Side-chain swaps in a minibinder against a corrinoid adenosyltransferase

The binder covered a mostly helical surface on the corrinoid adenosyltransferase of Candidatus Venteria ishoeyi, taking in parts of neighbouring helices and the adjoining loops. It was a 63-residue minibinder with two helices of its own. Binding was never measured, and every structure and outcome described here is a computed prediction.

Target sequence: MKNLIYTRRGDQGETGLAGGIRIGKDKLRIEVLGDIDELNASLGLLLSETVPEPVATQLRHTQSLLFEMGAELSMPTQAARIQTADTQALETAIDHMQAKLTPLTRFILPAGNRSMALCHLCRTICRRCERHLVALGQHTTGENNEQAEINPDSLCFLNRLSDFLFVAARFTGYQQQQGEHYWQSRTN

Starting binder sequence: RRKYKTRRDRYTAIFLREQLRIAEELLELVESSDDKSESDKALIEFLRAMIERIEKRLAKLTF

The two are predicted to dock like this:
Amino acid sequence: MKNLIYTRRGDQGETGLAGGIRIGKDKLRIEVLGDIDELNASLGLLLSETVPEPVATQLRHTQSLLFEMGAELSMPTQAARIQTADTQALETAIDHMQAKLTPLTRFILPAGNRSMALCHLCRTICRRCERHLVALGQHTTGENNEQAEINPDSLCFLNRLSDFLFVAARFTGYQQQQGEHYWQSRTN
Amino acid sequence: RRKYKTRRDRYTAIFLREQLRIAEELLELVESSDDKSESDKALIEFLRAMIERIEKRLAKLTF
């Protein structure tokens, strides 16, 4: 006997026969949405700290884009919301900050800097979110329309956001540091 | 001793442990502050909830 796909989707909460893959995918989608919400909340906490204005500006824009990404994932039949230009804005911000971080190699910023630690925490959340979004895209079987539901620009954006947060942590430490941090490295 | 069912689960656990370490270090830093603002209290609550979720998830990834 073959169950009609719409007849068994979600009816039992555990999916039933042909829907086992579907339940796993719906659970992954909910998990990714939760990751995006957690990431966005963590960026809000980071924004409540003292961070350089270039970091704060991009973070506020990123929060809006994460809301758009959540809407995009919740409504996969609508047009994509995250665009290539959003990733390019992150790259521009990274390049600007990196231009000022020439003495990267010898300085390990202490864990006592709240803003830097929070940047790294946000980065770990972002990386987990990206991995779950990749897994969601890979969890397709006989669902060609499901590949269209995962916007590749959203994957690129999350990947680059991780890079941005790494550089932002260093840039924040650079801008907020006292001369005492350079004393440990015997700088001029 | 086989700790994880899949390679994906192993990599997930690596990221979660990194996140846990950072969250615990940050929580200790904020909790040691003498004057706690409302944003400090919000961060503490966020970190405690996050740590709890990470620990529960890590327990599910091992057997």

Each mutant was compared with the parent sequence, meaning the best design up to that point. All swaps were made in the binder. The starting design could not be placed on the target with confidence.

1. E25Y, in the first helix, ranked far higher than the starting design. The binder now had a defined position, with Y25 lying against target A111 and A117 and hydrogen bonding to the backbone of target G112. An aromatic ring can cover small alanines and still offer a hydroxyl group, which probably suited this loop and helix end better than a charged glutamate. The mutant became the parent sequence.

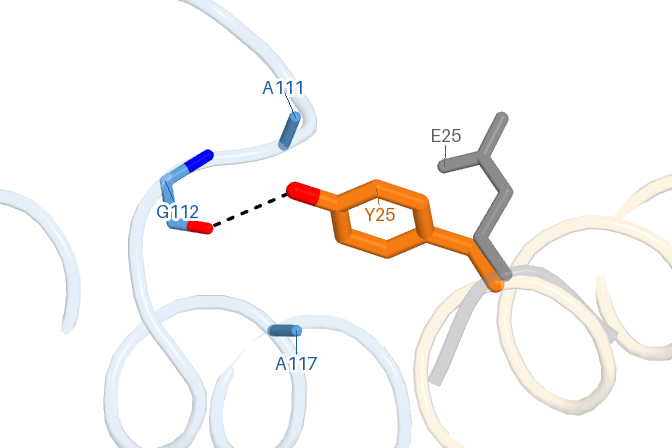
E25Y beside target A111, G112 and A117, with the old side chain gray, the new one orange and the target's residues blue. Here and below, any dashes link polar atoms that lie close in one sampled model; the text follows the consensus of the predictions, so the two can differ.

2. F15L, earlier in the same helix, left the ranking about where it was. F15 had rested on target R127 and R131, whereas leucine reached only R131, and binder E18 gained a salt bridge to target R123. The aromatic ring seemed dispensable, but the swap was not kept.

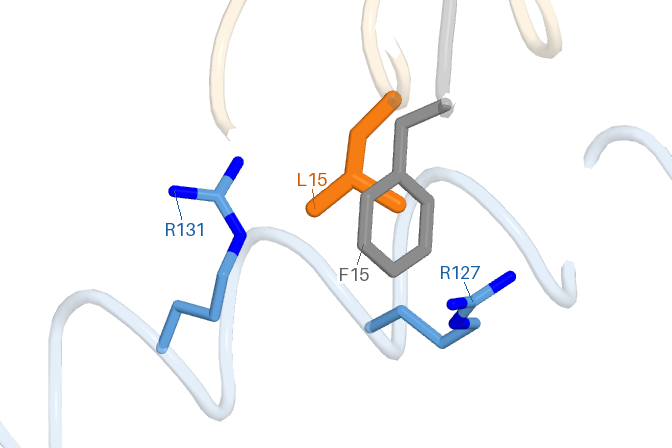
F15L with target R127 and R131.

3. R57I, in the second helix, was expected to give a weaker binder. R57 had formed a salt bridge with target E31, although it also lay near the positive charge of target R128. Isoleucine made no lasting contact, and binder Q19 lost its hydrogen bond to target T124. The ion pair was apparently worth more than relief from the repulsion, and R57 stayed.

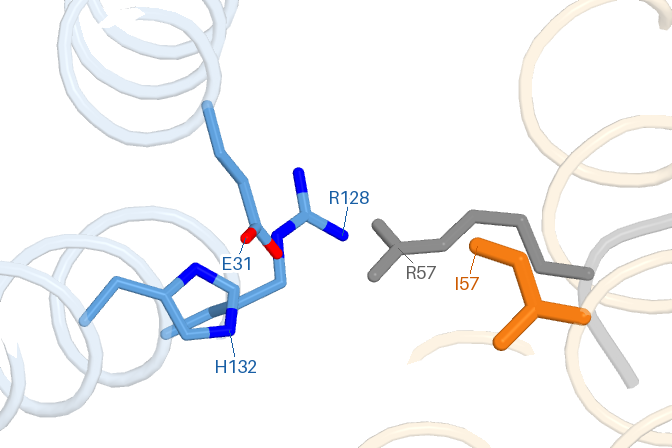
R57I with target E31, R128 and H132.

4. With L47M, in the second helix, the design ranked far lower and could no longer be placed reliably. L47 had only grazed target L121, so its contacts did not explain the loss. It may have helped hold the binder's helices together, and it was retained.

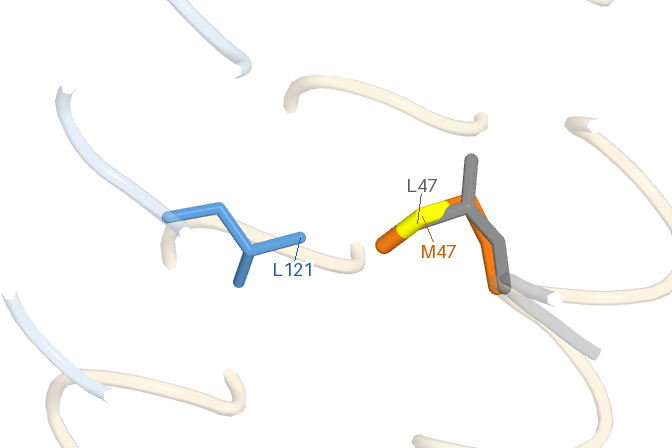
L47M next to target L121.

5. The neighbouring swap F46Y was predicted to make a much weaker binder and was rejected. F46 had sat against target E38, S42 and L45, while the mutant had no dependable binding position. Tyrosine adds only a hydroxyl group, which suggested that the site lacked either room or a hydrogen-bond partner for it.

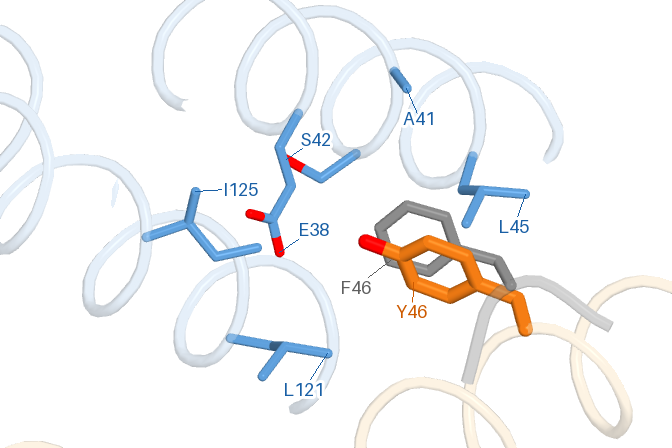
F46Y among target E38, A41, S42, L45, L121 and I125.

6. A42H, one turn earlier, ranked far below the parent sequence. The alanine had just brushed target L45, and with histidine the placement became uncertain. A light contact need not mean spare room, and the larger, polar ring may have crowded the interface. Alanine was kept.

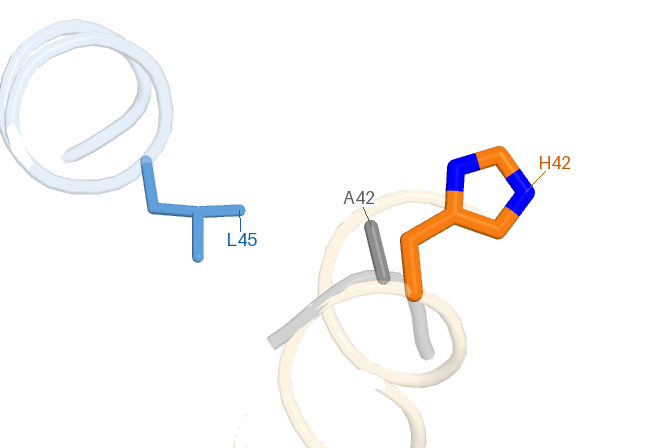
A42H laid onto the earlier design's pose, near target L45.

7. For V30L, in the first helix, much weaker binding was expected. V30 had packed against target R114, and the leucine mutant yielded no convincing arrangement of the complex. The position possibly needed a short side chain, and the swap was discarded.

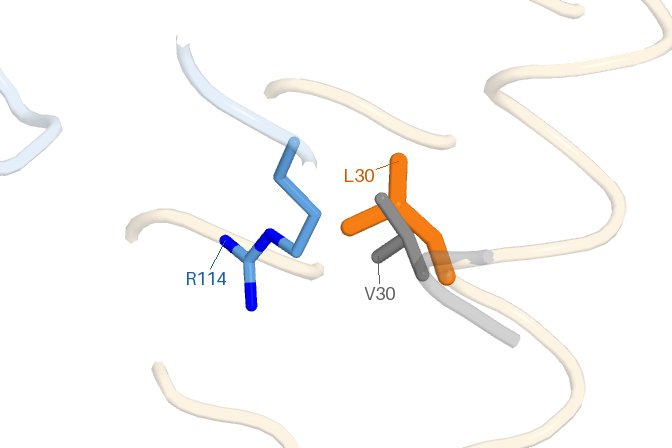
V30L beside target R114.

8. L29Q and S39H, one in each helix, together ranked higher. Q29 kept only a trace of the leucine's contact with target R114. S39 had scarcely reached target S48, but H39 lay against target L45 and S48 and hydrogen bonded to E49, as suits a ring that is both flat and polar. Binder L26 also gained contact with target L121. Neither swap was tested alone, so the credit could not be divided, and both entered the parent sequence.

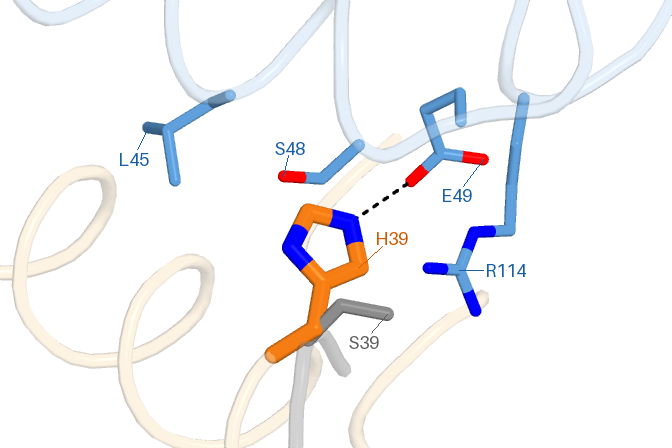
S39H with target L45, S48, E49 and R114.

9. L26I, in the first helix, dropped the design far down the ranking. Both side chains touched target R114, A117, L118 and L121. Elsewhere, binder L43 gained contact with target R114, and binder R57 moved away from the like charge of target R128. None of this accounted for the fall. Isoleucine branches closer to the backbone and may have fitted less well, so leucine remained.

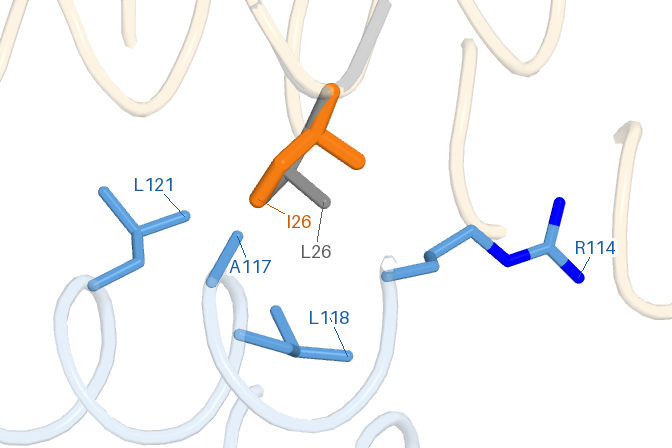
L26I against target R114, A117, L118 and L121.

10. M50I, in the second helix, was expected to weaken binding. Methionine had reached target L121 and I125, whereas isoleucine lost both and met target E38. Trading hydrophobic partners for an acidic one was a plausible cause, and the mutant was set aside.

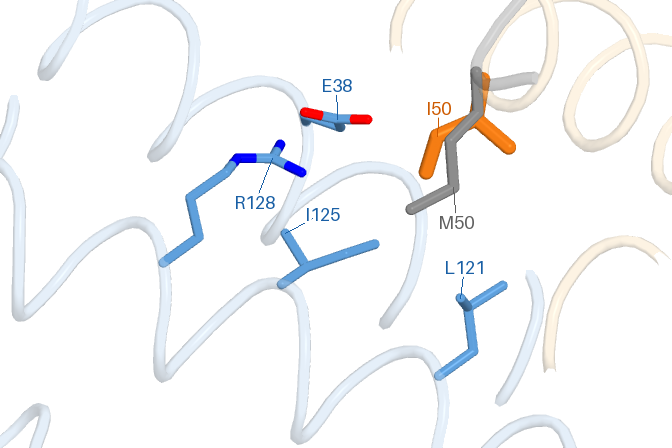
M50I with target E38, L121, I125 and R128.

11. The F15E mutant ranked above the parent sequence. Phenylalanine had leaned on target R127, while glutamate lay along target R131 and formed a salt bridge with it. Since leucine had made little difference here, the gain probably came from bringing a negative charge to these arginines. E15 was carried forward.

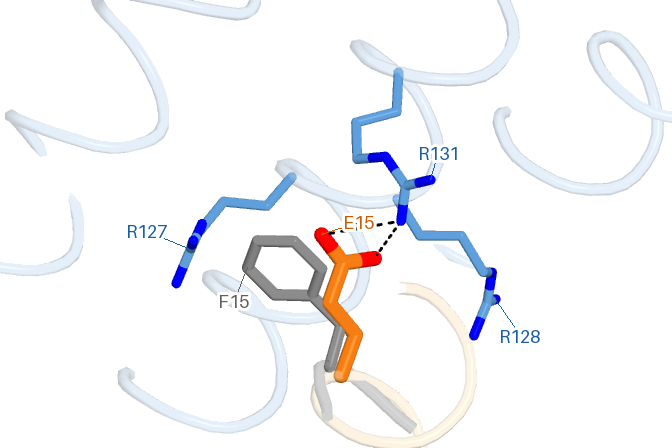
F15E near target R127, R128 and R131.

12. Combining E15L with V30E gave a design predicted to be a far weaker binder. L15 touched target R127, R128 and R131 but gave up the salt bridge, while E30 kept the valine's packing on target R114 and added a salt bridge to it. Other contacts shifted widely. Binder Q19 moved its hydrogen bond from target T124 to E38, H39 left target L45, and F46 left target E38, while binder R8 and L16 picked up target A135 and R128, respectively. The lost charge at 15 or the longer side chain at 30 could have been responsible, and neither swap was kept.

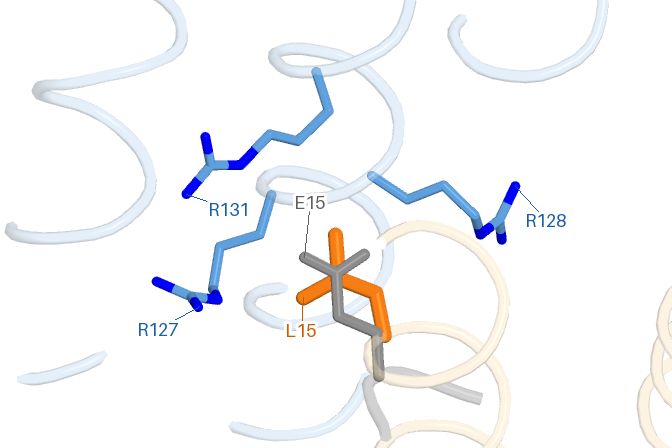
E15L with target R127, R128 and R131.

13. Q19E, in the first helix, moved the design up the ranking. Glutamine had hydrogen bonded to target T124 and R128. Glutamate still packed on T124, and it now lay against R128 and formed a salt bridge with it. Adding charge with little change in shape seemed to outweigh the lost contact between binder L43 and target L45. The mutant became the parent sequence.

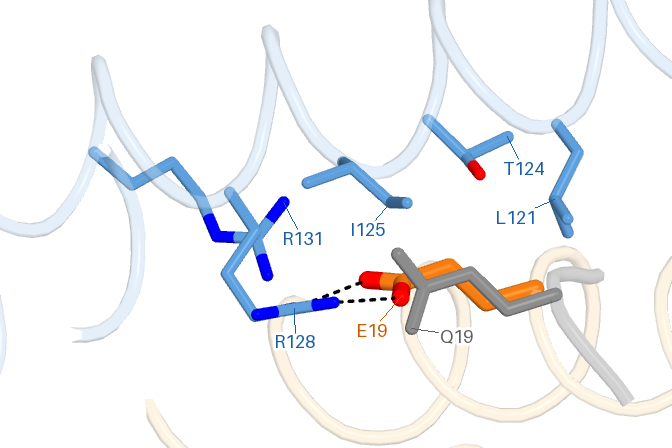
Q19E among target L121, T124, I125, R128 and R131.

14. The pair V30T and M50L was expected to make a stronger binder. Threonine, about the size of valine, replaced packing on target R114 with a hydrogen bond to it. L50 gave up target I125 but held on to L121, which isoleucine had not done. Binder L43 gained contact with target R114, and binder E19 no longer packed on target R128. The separate effects of the swaps were unknown, and both were adopted.

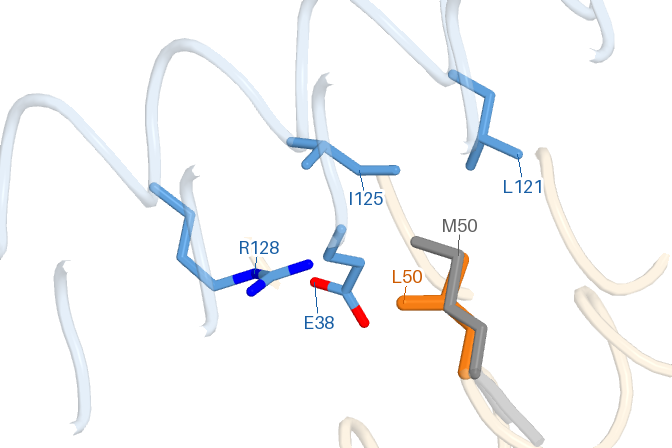
M50L with target E38, L121, I125 and R128.

15. R8N with E15D, both in the first helix, ranked about level with the parent sequence. R8 had made only glancing contact with target Q138, and N8 had no steady partner. By this stage E15 formed salt bridges with both target R127 and R131, and D15 did the same, suggesting that charge mattered more than length. The parent sequence was retained.

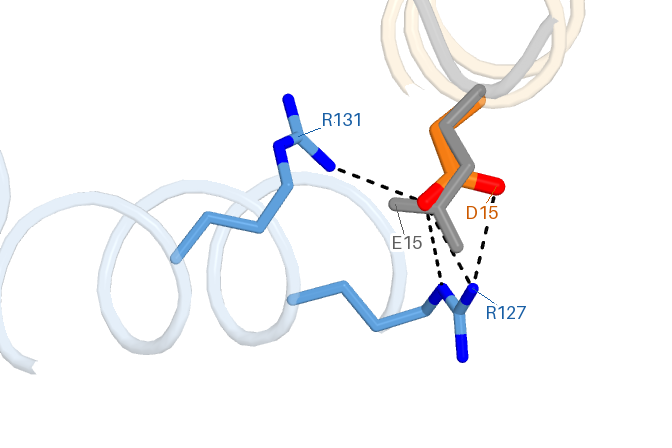
E15D with target R127 and R131.

16. I22Y, in the first helix, made no appreciable difference to predicted binding. Isoleucine had packed on target H120 and L121, and tyrosine kept these while extending to A117. The site evidently had room for a ring without rewarding it, and the swap was not adopted.

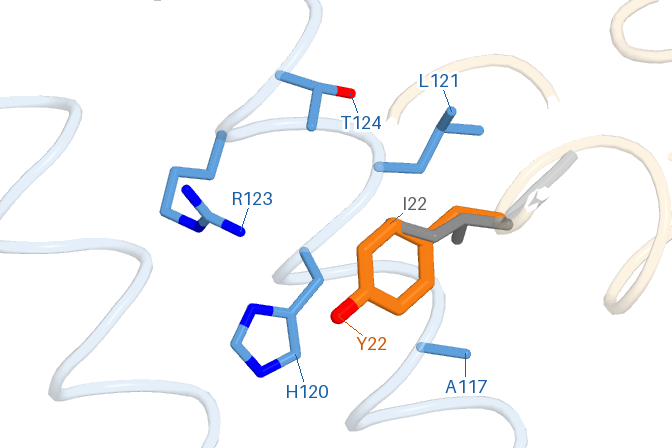
I22Y with target A117, H120, L121, R123 and T124.

The best design overall was mutant 14, which carried F15E, Q19E, E25Y, L29Q, V30T, S39H and M50L. It ranked far higher than the starting design, and its interface was predicted with confidence.

Final binder sequence: RRKYKTRRDRYTAIELREELRIAEYLLEQTESSDDKSEHDKALIEFLRALIERIEKRLAKLTF

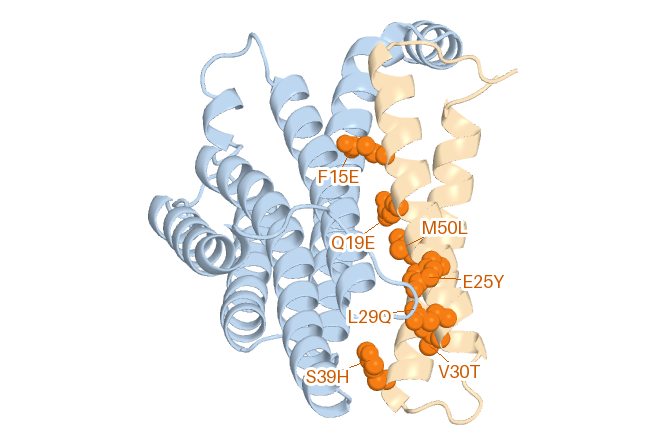
The final complex, with the target pale blue, the binder pale orange and the side chains that differ from the start shown as orange spheres.

Against this target, the predictions favored a hydrophobic centre bordered by matched charges. In the centre, binder I22, L26, L43, F46 and L50 covered the surface around target L45, A117, L118, H120, L121 and I125. Leucine was preferred at 26 and phenylalanine at 46, position 50 did well with methionine or leucine, and 22 accepted isoleucine or tyrosine.

At one end, the predictions favored acids at binder 15, 18 and 19, facing target R123, R127, R128 and R131. On the second helix, binder R53 and R57 paired with target E31, D35 and E38. At the other end, the best design used binder Y25 and Q29 to hydrogen bond to the backbone of target G112, T30 and D40 to engage target R114, and H39 to reach target E49.

The swaps to avoid, by these predictions, were isoleucine at binder 26 or 50, tyrosine at 46, methionine at 47, histidine at 42, loss of the positive charge at 57 and, probably, any side chain longer than valine or threonine at 30.